User: The target is the bacterial addiction module toxin RelE: MEPQITYNSIDAFDKDLKRLAKKFPSLLEDLGLVKRAAIELFHLKKIDNHAVFPIPDFCSDTYQVFKIKKFACRSLKGRGVKSGIRVIYFFHIQKLEVIFIEMYFKSEQENENRLKIKEYLKTIDSSI

The starting design is a 63-residue minibinder: MTAEERFVEKALKLFEMLDIRAAIVAALTDADKGEKEKKVNDEYDRIMEEVHEAYEAWKKAEQ

Where do they meet?

Reply: The binder's two helices cover a nonpolar patch that includes the target's L33, A37 and L41, along with loops bearing its K70, R74 and K77. All structures and outcomes here are computed predictions, with no experimental measurement behind them. Each step is compared with the reference, the best design so far.

User: Binder F15 touches target A37, A38, N49, A51 and K70, while binder E62 grazes target R36. What do F15->Q and E62->W do together?

Reply: The pair is far inferior by the score and is dropped. No reliable bound arrangement emerges. Losing a well-surrounded aromatic ring is a plausible cause, but the two effects cannot be separated.

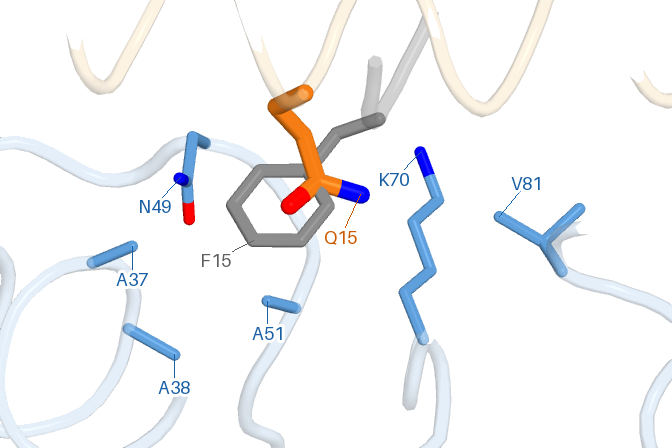
Binder F15->Q near target A37, N49 and K70, with the old side chain gray, the new one orange and target residues blue. Only one of the repeated predictions is pictured each time, with dashes for its possible hydrogen bonds; the discussion ignores those that don't recur across predictions.

User: What about A11->E with D45->A? Binder A11 just reaches target A37, and binder D45 rests against target K77.

Reply: By the score, this is far inferior, so the reference stays. The binder cannot be placed with confidence. Glutamate may be too large and charged for that nonpolar surface, though removing the aspartate could also matter.

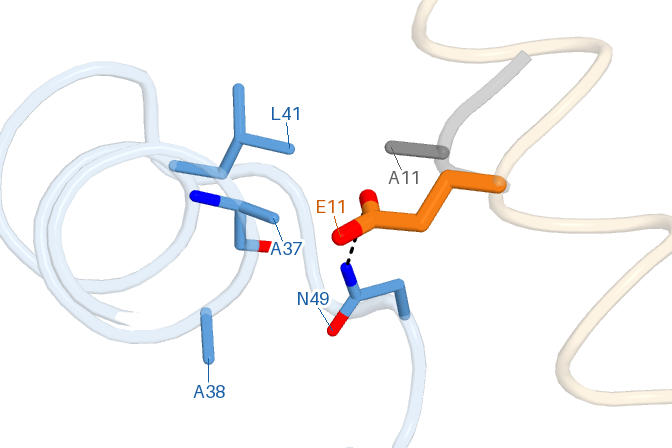
Binder A11->E near target A37, A38, L41 and N49.

User: Binder N41 lies against target G78. How does N41->E fare?

Reply: It is about level and is not kept. The glutamate only skims target G80 and V81. Elsewhere, binder V25 meets target V81 and binder E49 pairs with target K77, without evident benefit.

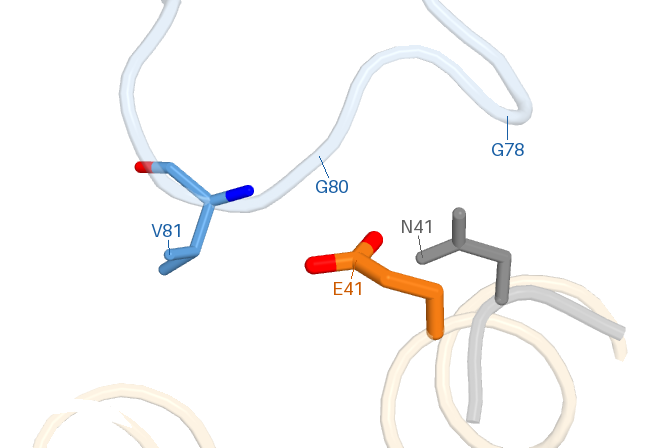
Binder N41->E near target G78, G80 and V81.

User: And H52->Q, where the histidine touches target E29, L33 and R74?

Reply: The score is essentially unchanged, and histidine stays. Glutamine retains only target R74, which loses its salt bridge to binder E49. The histidine's other contacts may therefore be worth little.

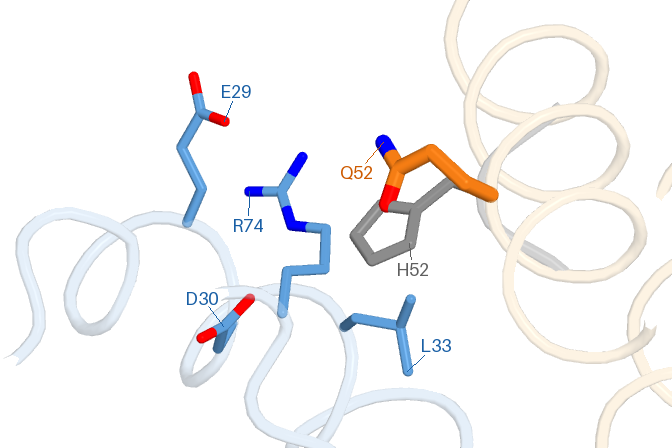
Binder H52->Q among target E29, D30, L33 and R74.

User: Binder E62 has only glancing contact with target R36. What follows from E62->R?

Reply: The result is roughly a tie, leaving the reference as it is. Arginine puts a positive charge near target R36, but this peripheral position probably lets water soften the repulsion.

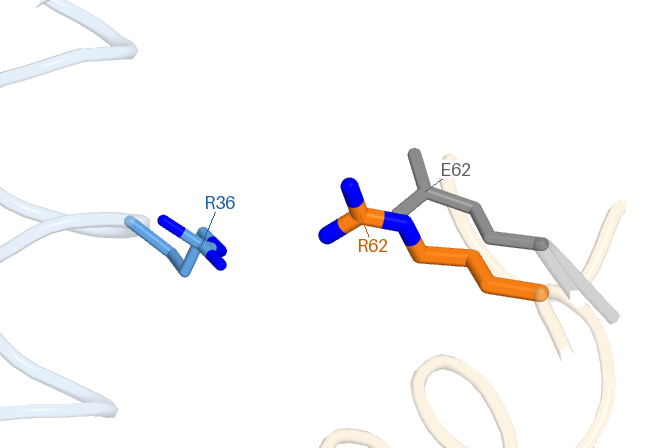
Binder E62->R beside target R36.

User: What does H52->Y do at the histidine's site against target E29, L33 and R74?

Reply: It is superior by the score and becomes the reference. Tyrosine keeps those neighbors and adds target D30, with a hydrogen bond to it. Binder M48 and E49 also engage target K77. The longer ring likely covers the leucine while carrying its hydroxyl within reach of the aspartate.

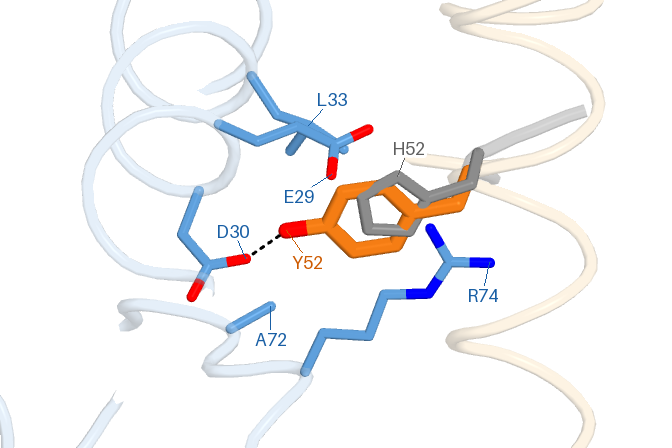
Binder H52->Y among target E29, D30, L33 and R74.

User: Binder Y55 covers target G32 and L33 and hydrogen-bonds to the G32 backbone. What about Y55->I?

Reply: That variant is inferior by the score, so tyrosine remains. Isoleucine touches target L33 and R36, but its side chain cannot hydrogen-bond, which probably contributes. Binder D45, M48 and E49 also lose interactions with target K77.

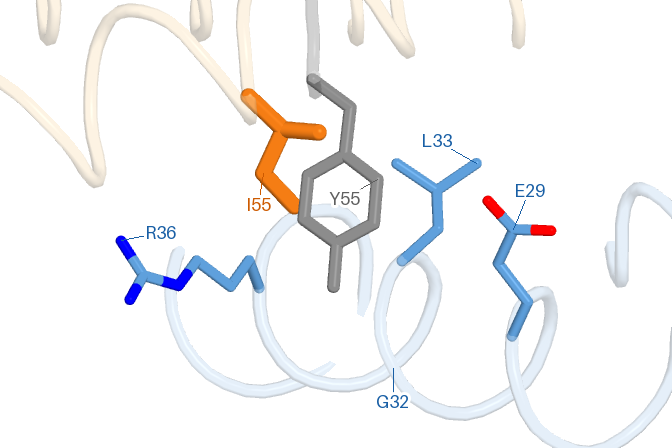
Binder Y55->I near target G32, L33 and R36.

User: Suppose F15->Y comes with A27->S. Binder F15 sits among target A37, A38, N49, A51 and K70, with a backbone hydrogen bond to K70. Binder A27 has no lasting target contact.

Reply: Together they are inferior by the score, and neither is kept. Tyrosine hydrogen-bonds to the target's K70 backbone but loses A38, and binder L12 parts from target L41, I47 and N49. The serine stays off the interface. The tyrosine hydroxyl may shift the first helix, although the serine's effect is not isolated.

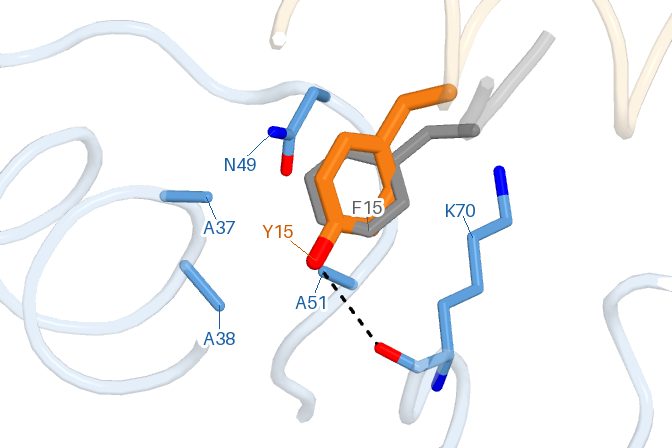
Binder F15->Y among target A37, A38, N49, A51 and K70.

User: Binder Y52 touches target E29, D30, L33 and R74, hydrogen-bonding to D30. How does Y52->K compare?

Reply: It is far inferior by the score, and tyrosine stays. Lysine forms a salt bridge with target E29 but also approaches the positive R74. Binder F15 loses its backbone hydrogen bond, and some contacts with target K77 disappear. The new charge pair apparently cannot repay the repulsion and the missing ring and hydroxyl.

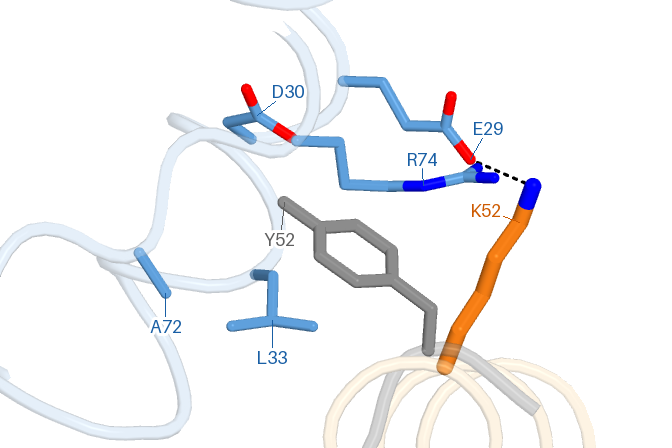
Binder Y52->K among target E29, D30, L33 and R74.

User: Binder V51 leans on target L33. What happens with V51->L?

Reply: Leucine proves superior by the score and is carried forward. It still meets target L33, while binder M48 gains target C73. A somewhat longer aliphatic side chain probably fills the space more snugly.

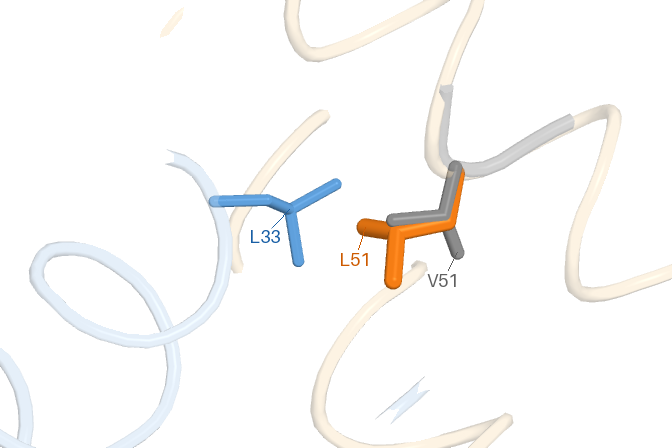
Binder V51->L beside target L33.

User: And L51->F, at that same contact with target L33?

Reply: By the score it is far inferior, so leucine stays. The ring reaches target L33 and A37, but binder Y55 loses its hydrogen bond to target G32. Binder N41 and M48 also leave target G80 and K77, respectively. The rigid ring may wedge neighboring contacts apart.

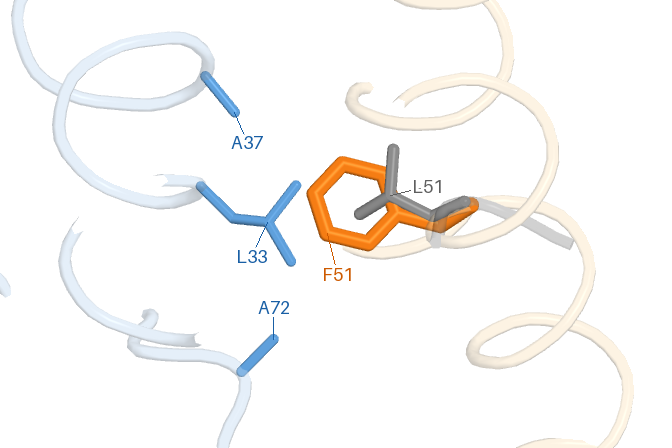
Binder L51->F near target L33, A37 and A72.

User: What if L51->W replaces the leucine against target L33?

Reply: This is inferior by the score and is set aside. Tryptophan touches target L33, A37 and A72, and binder Y52 gains a hydrogen bond to the target's D30 backbone. However, binder L12 loses target L41 and I47, and binder N41 loses target G80. Both aromatics seem to disturb the fit, though the contacts do not clearly explain why the larger costs less.

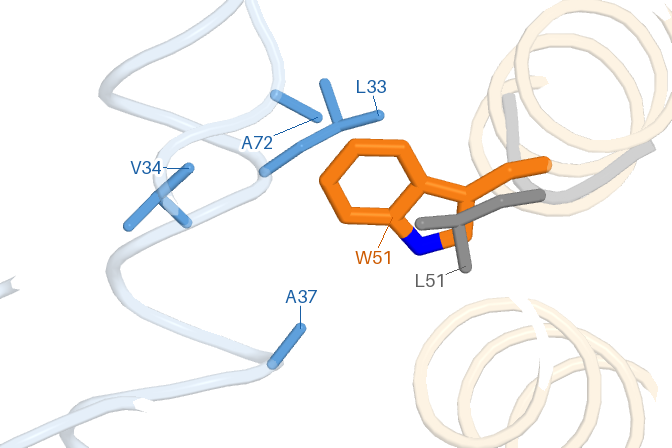
Binder L51->W near target L33, V34, A37 and A72.

User: Binder L12 nestles against target L41, I47 and N49, while binder Y44 brushes target F71 and A72. What about L12->A with Y44->W?

Reply: The combination is far inferior by the score and is discarded. Alanine scarcely reaches target N49, tryptophan settles on target V81, and binder F7 loses target L33, among other shifts. Removing leucine's nonpolar contact is a likely cost, but neither substitution is assessed alone.

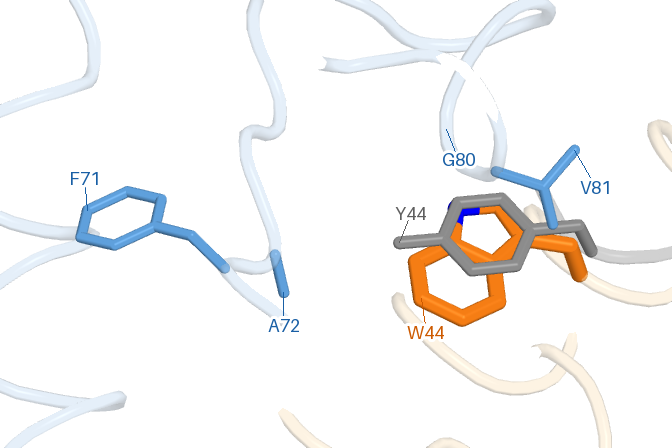
Binder Y44->W near target F71, A72, G80 and V81.

User: Binder E4 forms a salt bridge with target K45. What does E4->K do?

Reply: The score hardly moves, and glutamate is retained. Lysine now sits near the like-charged target K45, suggesting that this salt bridge at the rim contributes little.

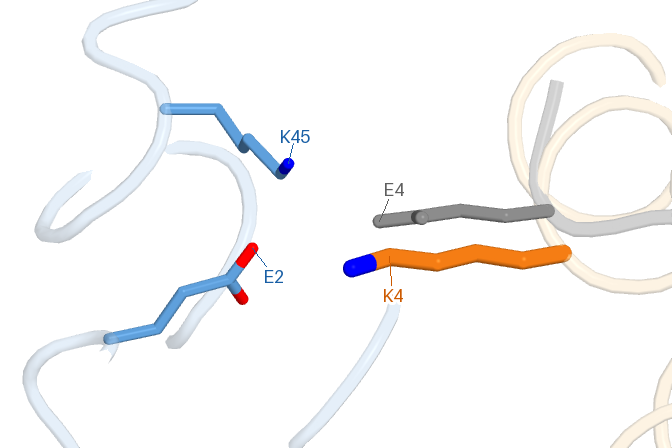
Binder E4->K near target E2 and K45.

User: Binder L18 lies along target K70. How does L18->V turn out?

Reply: Superior by the score, it becomes the reference. Valine keeps target K70, while binder F15 gains target A38 and binder Y55 gains target R36. Some contact with target A72 and K77 is lost. The shorter side chain may let the neighboring phenylalanine seat more closely.

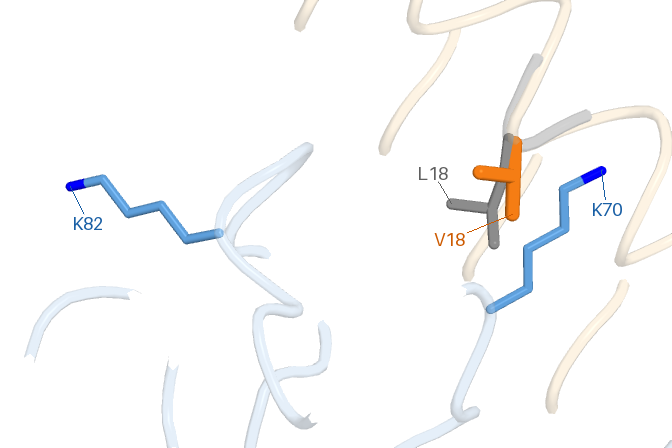
Binder L18->V near target K70 and K82.

User: Binder E49 forms salt bridges with target R74 and K77, and binder W58 rests on target R36. What comes of E49->D with W58->L?

Reply: The pair is superior by the score, and both are kept. Aspartate bridges only to target K77, and leucine maintains contact with target R36, which binder Y55 loses. Binder V25 gains target V81, and binder M48 regains target A72. Smaller side chains may help the helices settle, but neither substitution can take the credit alone.

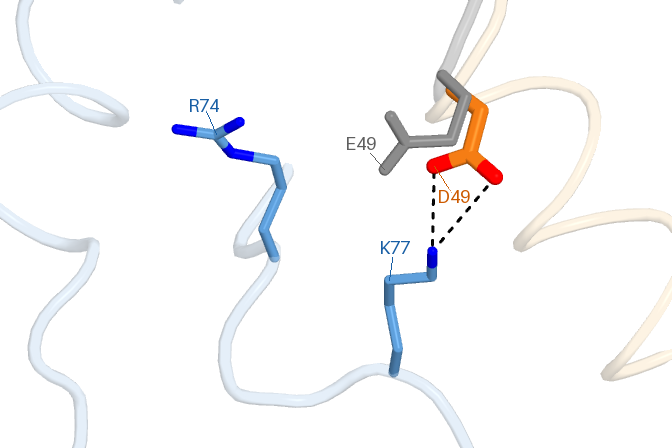
Binder E49->D near target R74 and K77.

User: Which design is best overall?

Reply: The one carrying L18->V, E49->D, V51->L, H52->Y and W58->L. It is far superior to the start by the score, and its interface is predicted with confidence.

Its sequence is: MTAEERFVEKALKLFEMVDIRAAIVAALTDADKGEKEKKVNDEYDRIMDELYEAYEALKKAEQ

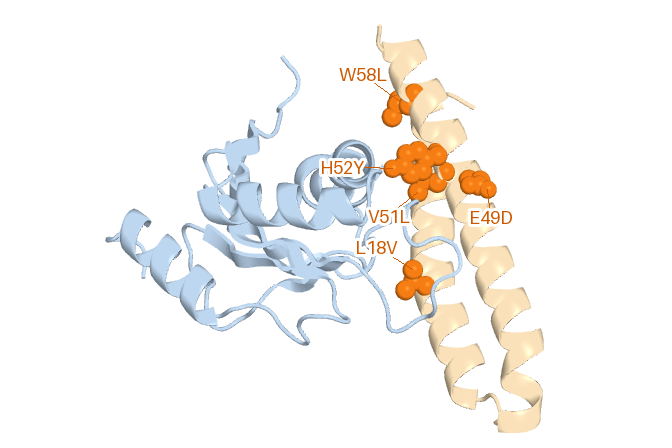
The whole final complex, with the target pale blue, the binder pale orange and side chains that differ from the start as orange spheres.

User: What does this target want from a binder?

Reply: On the binder's first helix, the predictions favor a nonpolar face, with L12 against target L41 and I47, and F15 between target A37 and K70. Making position 15 polar, shrinking 12 or charging 11 looks risky, though that evidence comes from paired substitutions. At binder position 18, compact valine is preferred to leucine.

On the second helix, they favor surrounding target L33 with binder L51, Y52 and Y55, with the tyrosines hydrogen-bonding to target D30 and the G32 backbone, respectively. Binder D49 and L58 are favored as a pair, facing target K77 and R36. Charge reversals at binder positions 4 and 62 matter little. For predicted binding, avoid bulky aromatics at 51, lysine at 52 and giving up the hydrogen-bonding ring at 55.